Biochemist: The target is an acyl carrier protein from Paenibacillus: MNLQEFTKAFEEIVMVEEGTVQLTTELSSLDDWDSLSRASLLSVFEESFQLKVEESIVRNAATFQDIIDIVKDKLES

The starting nanobody is: QVQLQESGGGLVQPGGSLRLSCAASGRISSNYNGSWFRQAPGKEREFVAVALGRGGFTFYADSVQGRFTVSRDDAKNTVYLQMNSLKPEDTAVYYCAIRFRVGGRRSVEYWGQGTQVTVSS

Computed backbone of the complex, before any changes:
Amino acid sequence: MNLQEFTKAFEEIVMVEEGTVQLTTELSSLDDWDSLSRASLLSVFEESFQLKVEESIVRNAATFQDIIDIVKDKLES
Amino acid sequence: QVQLQESGGGLVQPGGSLRLSCAASGRISSNYNGSWFRQAPGKEREFVAVALGRGGFTFYADSVQGRFTVSRDDAKNTVYLQMNSLKPEDTAVYYCAIRFRVGGRRSVEYWGQGTQVTVSS
């Protein structure tokens, strides 16, 4: 999974239009950044990147850059 | 007002299969996320699977990967969970959730009442 595909999956999880999420986007500004969305995101990490990430790590993220930093070494180019 | 009706649960032997259905009554967006959760007695509710939007991304909990398949039939506003190679550990009440956007950047979330799945010899 490359950066574009991951960003699109994230946008679908948090119920926003394609192109809405930028690296600087504050996650607290996303109305649907909640426990349901975080559960879905953790499943992306496990299935697409073989990463087991604690929910608290994603809950404590402030920006989309923080989410990308978790997976950037696993993203395809 | 949207109501979700889950069906397809029941008693099955280990190694068996079940197909759960979650039918939405009422008006929903064609661009919805459908997800499944489960709760075993004495445990917290846990994520099982999600089918994202019309784009068709699907994701699964590690414990069900390769055995369960989530899908959507948008003509029927129905989310399915095909469960194969069932294990006693899959015994739980299974809940469907549907989330979709209504106007602006707001979304709504609906949950079903749950359907019991029991895997036992």

Where do they meet?

Structural biologist: The nanobody's CDR2 and framework lie against target helices around E12, L36 and E47, while CDR3 reaches loops carrying M15, D32 and D34. All structures and binding effects here come from computation, not measurement. Numbering is sequential along each chain, with no antibody scheme.

Biochemist: What do S35->A in CDR1 and F100->M in CDR3 do?

Structural biologist: Predicted binding is weaker. Before and after, these positions only graze target L36 and M15, respectively, so the contacts don't explain it. The start remains our reference, the best design so far, on which each variant is built.

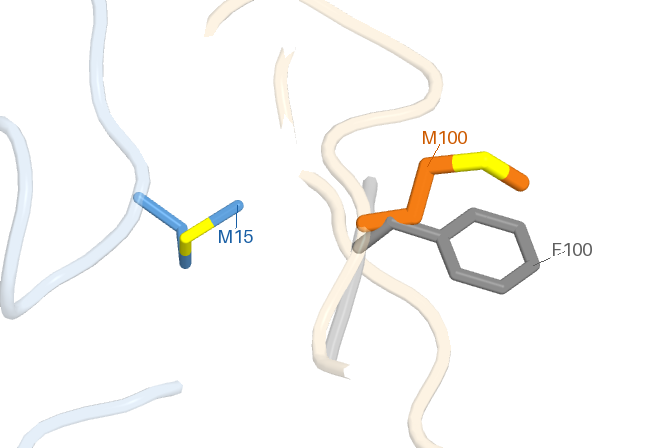
F100->M beside target M15, with the old side chain gray, the new orange and the target blue. Throughout, dashed lines are the polar contacts of just the one model drawn; the text counts only contacts that most of the models share.

Biochemist: And R101->K in CDR3?

Structural biologist: A large predicted gain, making this the reference. Lysine keeps arginine's packing and backbone hydrogen bond with target M15 and takes over the salt bridge to target D32 from binder R99. The shorter side chain may place its charge better beside that acid.

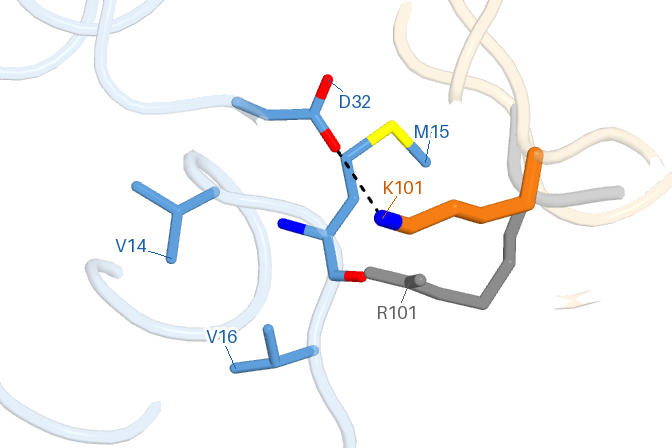
R101->K with target M15, V16 and D32.

Biochemist: How about G34->I in CDR1, G55->R in CDR2, and S107->G and E109->S in CDR3?

Structural biologist: Predicted affinity is much lower. R55 gains salt bridges to target E12 and E18, but G107 holds target D32 only through backbone, S109 nearly leaves target L36, and I34 makes no steady contact. The blame can't be apportioned.

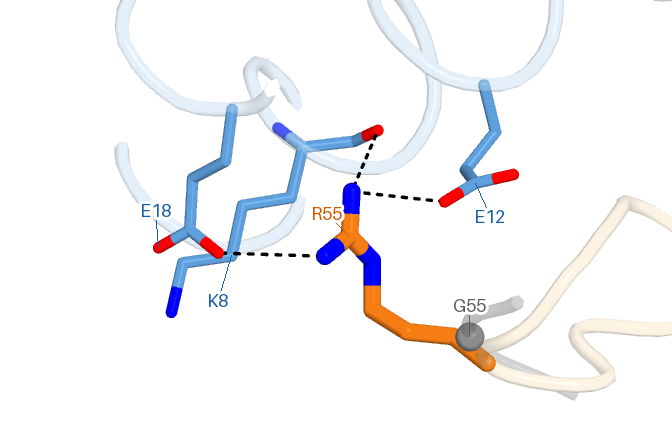
G55->R with target K8, E12 and E18.

Biochemist: G55->Y and G56->L in CDR2, with R99->S and S107->L in CDR3?

Structural biologist: The calculation strongly disfavors them and finds no reliable pose. In the reference, R99 pairs with target D34, hydrogen-bonds to S37 and lies against M15 and L36. Serine lacks that charge and reach, one plausible cause among four.

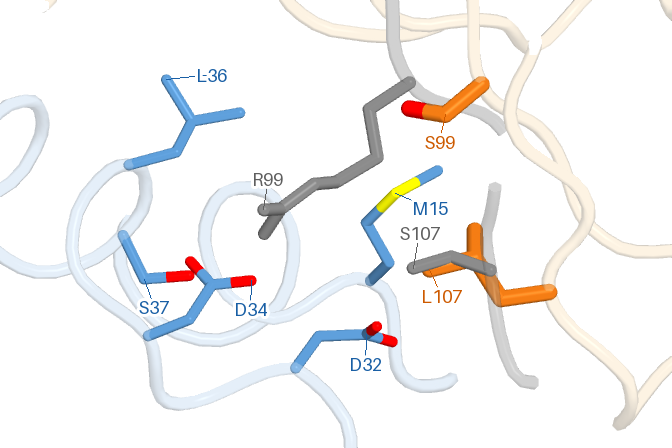
R99->S and S107->L with target M15, D32, D34, L36 and S37.

Biochemist: What of L52->Y, G53->D and G55->I in CDR2, plus F100->A?

Structural biologist: They are expected to hurt badly, and the binding geometry becomes uncertain. All three original CDR2 residues sit by target E12, so added bulk and a negative charge may fit poorly.

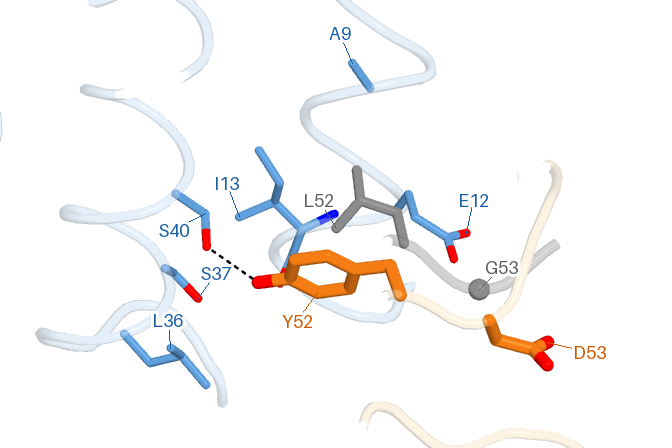
L52->Y and G53->D near target A9, E12 and I13.

Biochemist: And G55->R alone?

Structural biologist: A predicted loss. Arginine keeps glycine's backbone hydrogen bond to target E12 and adds salt bridges to E12 and E18. However, it approaches the positive target K8, which binder F57 stops touching. Those costs may outweigh the bridges.

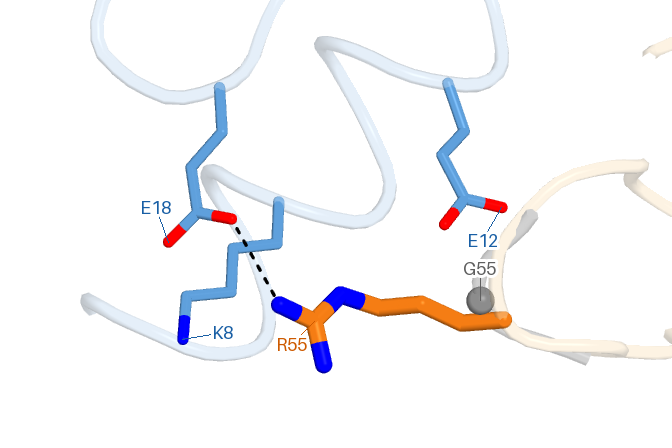
G55->R among target K8, E12 and E18.

Biochemist: Suppose we combine L52->P, F57->L and T58->Y in CDR2 with F100->Y?

Structural biologist: Predicted binding is far weaker, with no trustworthy placement. In the reference, L52 covers target E12 and I13, and F57 covers K8, A9 and E12. Proline might distort the loop and leucine shrink that coverage, but neither is isolated.

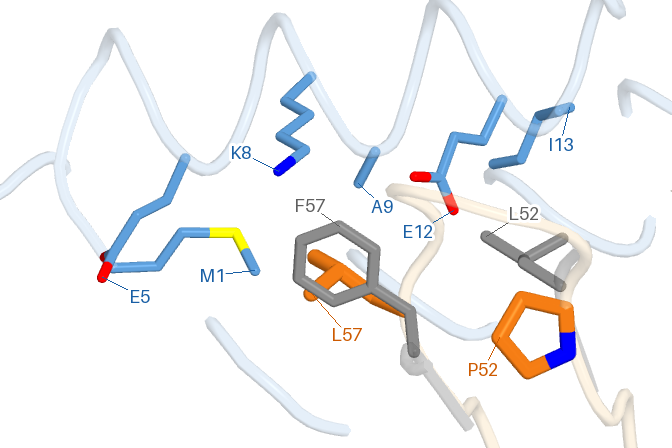
F57->L and L52->P laid onto the earlier pose, near target K8, A9, E12 and I13.

Biochemist: What does S29->P in CDR1 do?

Structural biologist: It is expected to hurt. Neither residue steadily touches the target, and a new hydrogen bond from binder R54 to the target V16 backbone offers no explanation.

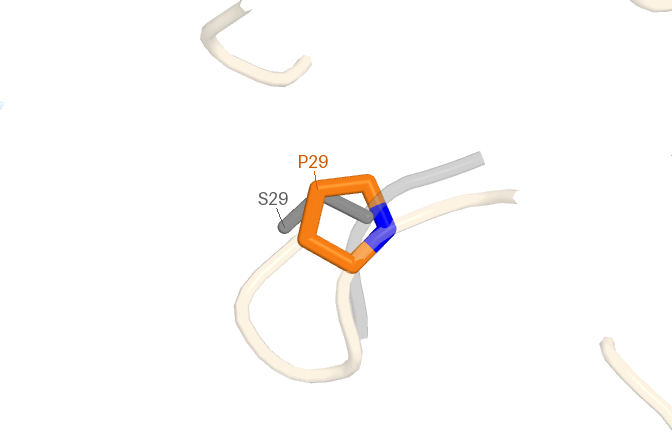
S29->P, with no target residue close enough to draw.

Biochemist: G55->R together with S107->A?

Structural biologist: A large predicted loss. R55 bridges to target E18 but again sits near K8's like charge. Alanine removes serine's hydroxyl, leaving a backbone hydrogen bond to target D32, which may add to the cost here.

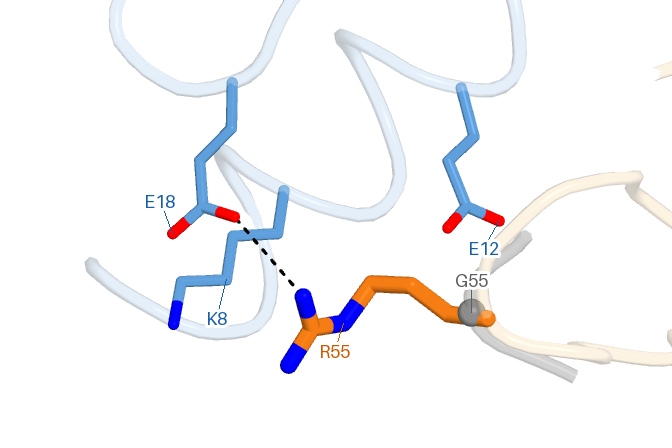
G55->R near target K8, E12 and E18.

Biochemist: And G55->R with F57->W?

Structural biologist: Predicted affinity is higher, and both substitutions join the reference. Tryptophan retains phenylalanine's contacts with target K8, A9 and E12 and extends to E5, while R55 bridges to E12 and E18. Since G55->R alone is disfavored, tryptophan makes the difference, perhaps because its larger ring stays against K8 with arginine alongside.

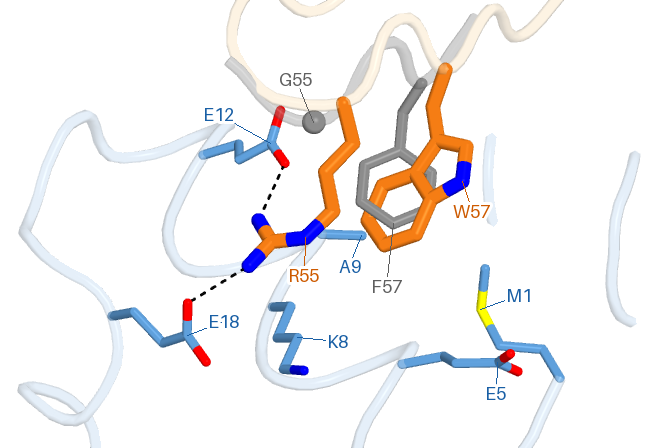
F57->W and G55->R with target E5, K8, A9, E12 and E18.

Biochemist: What about N33->H and S35->G in CDR1, V50->I in CDR2, and R99->Y?

Structural biologist: That variant is heavily disfavored by the calculation, and its pose is unresolved. Tyrosine cannot replace R99's salt bridge to target D34, and histidine may disturb N33's hydrogen bond to the target E12 backbone.

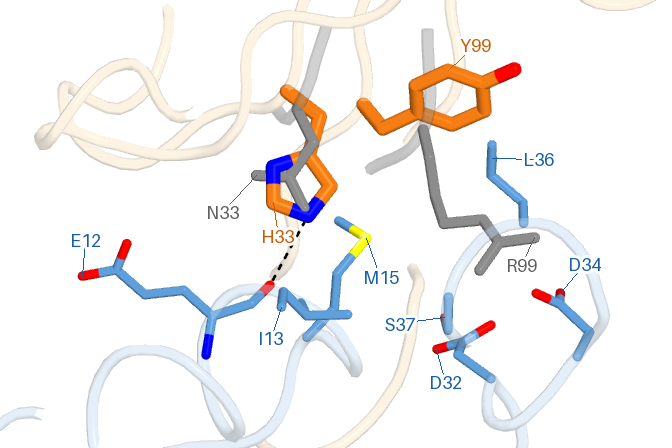
R99->Y and N33->H with target E12, M15, D34, L36 and S37.

Biochemist: L52->V by itself?

Structural biologist: Predicted binding is much weaker. Valine still touches target E12 and I13, but binder R54 loses its hold on E12, and R55 its packing against K8. Leucine's extra length may keep the neighboring loop seated.

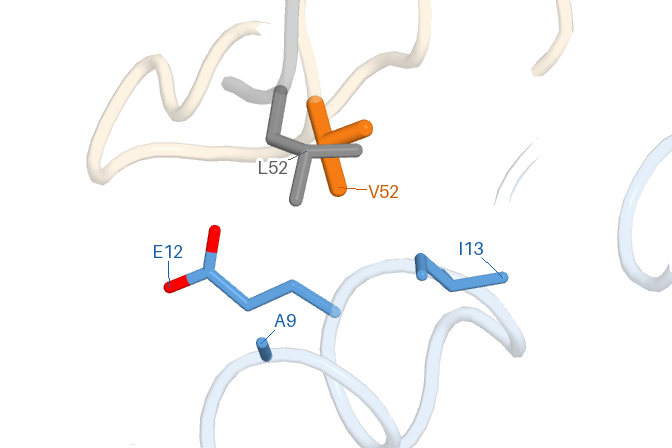
L52->V beside target A9, E12 and I13.

Biochemist: And V108->I in CDR3?

Structural biologist: Predicted affinity is essentially unchanged, so the reference stands. Neither side chain makes a lasting target contact, though binder R106 gains a hydrogen bond to the target D31 backbone.

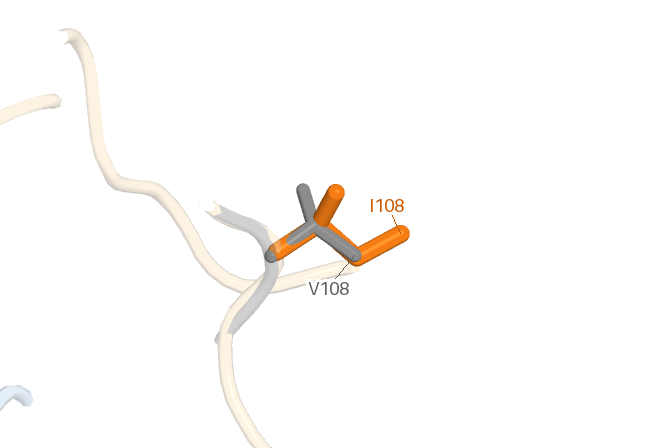
V108->I, with no target residue within drawing range.

Biochemist: How does R55->K with F100->I fare?

Structural biologist: It is expected to hurt considerably. Lysine keeps the bridge to target E18 but loses the bridge and backbone hydrogen bond to E12, which binder R54 also releases. Position 100 still only brushes target M15. Arginine's broader charged group may serve two acids better, though the substitutions aren't separated.

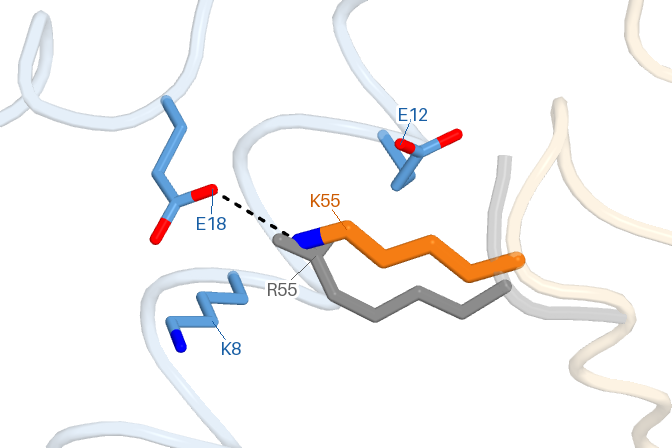
R55->K with target K8, E12 and E18.

Biochemist: F59->M in CDR2 with K101->W?

Structural biologist: A steep predicted loss, without a dependable pose. The pair removes both the ring lying across target M1, S43, V44 and E47 and the charge paired with target D32. Either could matter.

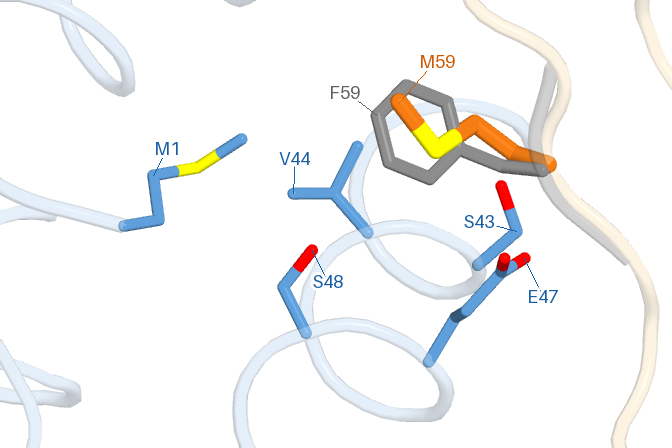
F59->M laid onto the earlier pose, near target M1, S43, V44 and E47.

Biochemist: And N33->R with F59->V?

Structural biologist: Predicted affinity is far lower, and the nanobody shifts. R33 trades the target E12 backbone for M15, D34, L36 and S37, while V59 sits on target A39 and S40, away from phenylalanine's patch. Framework F37 loses target L36 and A39, suggesting the new contacts don't repay the displacement.

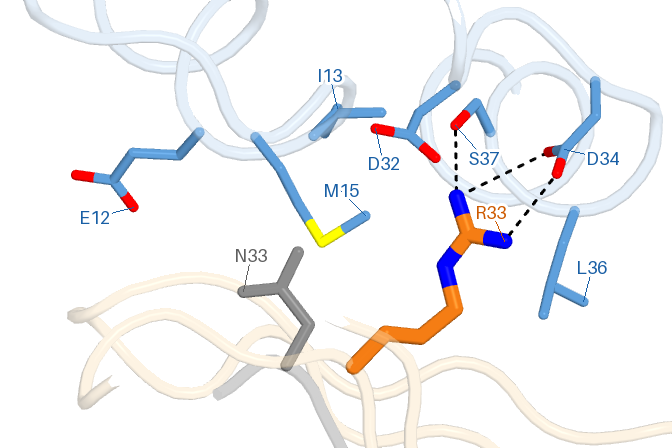
N33->R with target E12, M15, D34, L36 and S37.

Biochemist: What does S29->P do on the present reference?

Structural biologist: Predicted binding is about the same, and the substitution isn't kept. Serine and proline both lack steady target contacts.

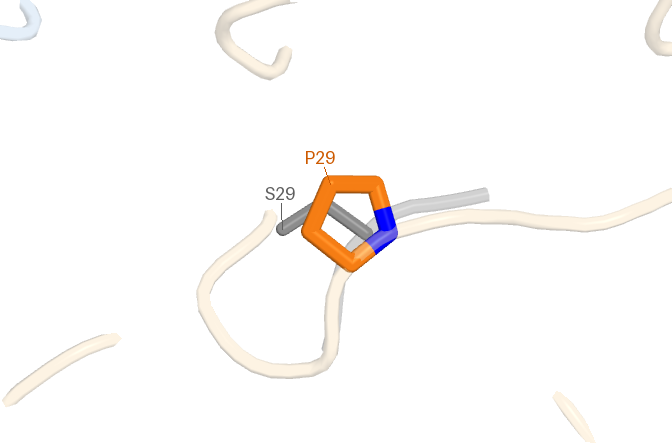
S29->P, with no target residue near enough to show.

Biochemist: And S29->P with S107->A, V108->I and E109->T in CDR3?

Structural biologist: The calculation favors this variant, which becomes the reference. A107 loses serine's side-chain hydrogen bond to target D32 but keeps the backbone one and packs against target M15. T109 gives up most contact with target L36 but removes a negative charge near target D34. P29 and I108 make no steady contact and are each neutral on the preceding reference, so packing and charge relief are plausible causes, neither isolated.

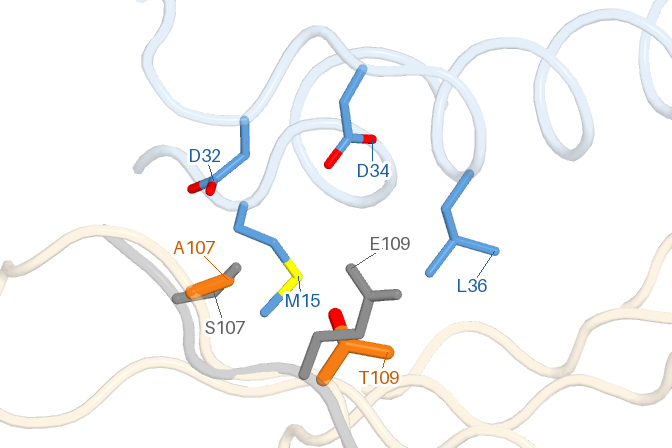
S107->A and E109->T with target M15, D32, D34 and L36.

Biochemist: Which design is best overall?

Structural biologist: That one, with predicted binding far stronger than at the start. It carries S29->P, G55->R, F57->W, R101->K, S107->A, V108->I and E109->T: QVQLQESGGGLVQPGGSLRLSCAASGRIPSNYNGSWFRQAPGKEREFVAVALGRRGWTFYADSVQGRFTVSRDDAKNTVYLQMNSLKPEDTAVYYCAIRFKVGGRRAITYWGQGTQVTVSS

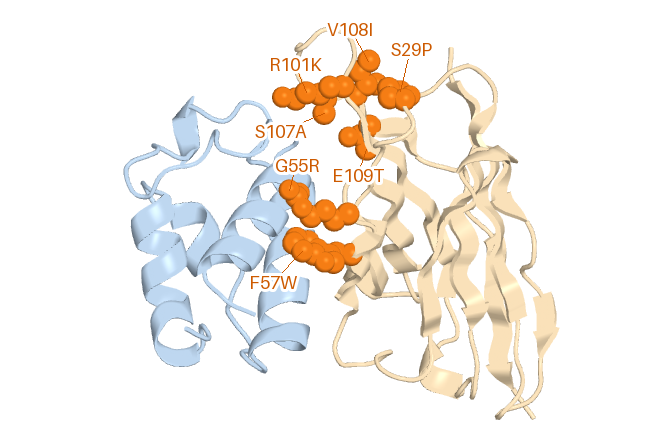
The final complex, target pale blue and binder pale orange, with side chains that differ from the start as orange spheres.

Biochemist: So what does this target want from a binder?

Structural biologist: The predictions favor positive side chains facing its acidic loop: binder R99 at target D34 and, most clearly, lysine at 101 beside D32. Along the helices they favor hydrophobic cover from binder L52, W57 and F59, supported by framework F37 and F47, with N33 hydrogen-bonding to the target backbone. Arginine at 55 reaches target E12 and E18, but is favored only alongside W57. Small, neutral residues at 107 and 109 are favored only in the final combination.

They argue against shortening L52 and, less directly, since those substitutions come in groups, against replacing N33, F59 or R99. An extra salt bridge is not enough for a predicted gain when nearby packing suffers.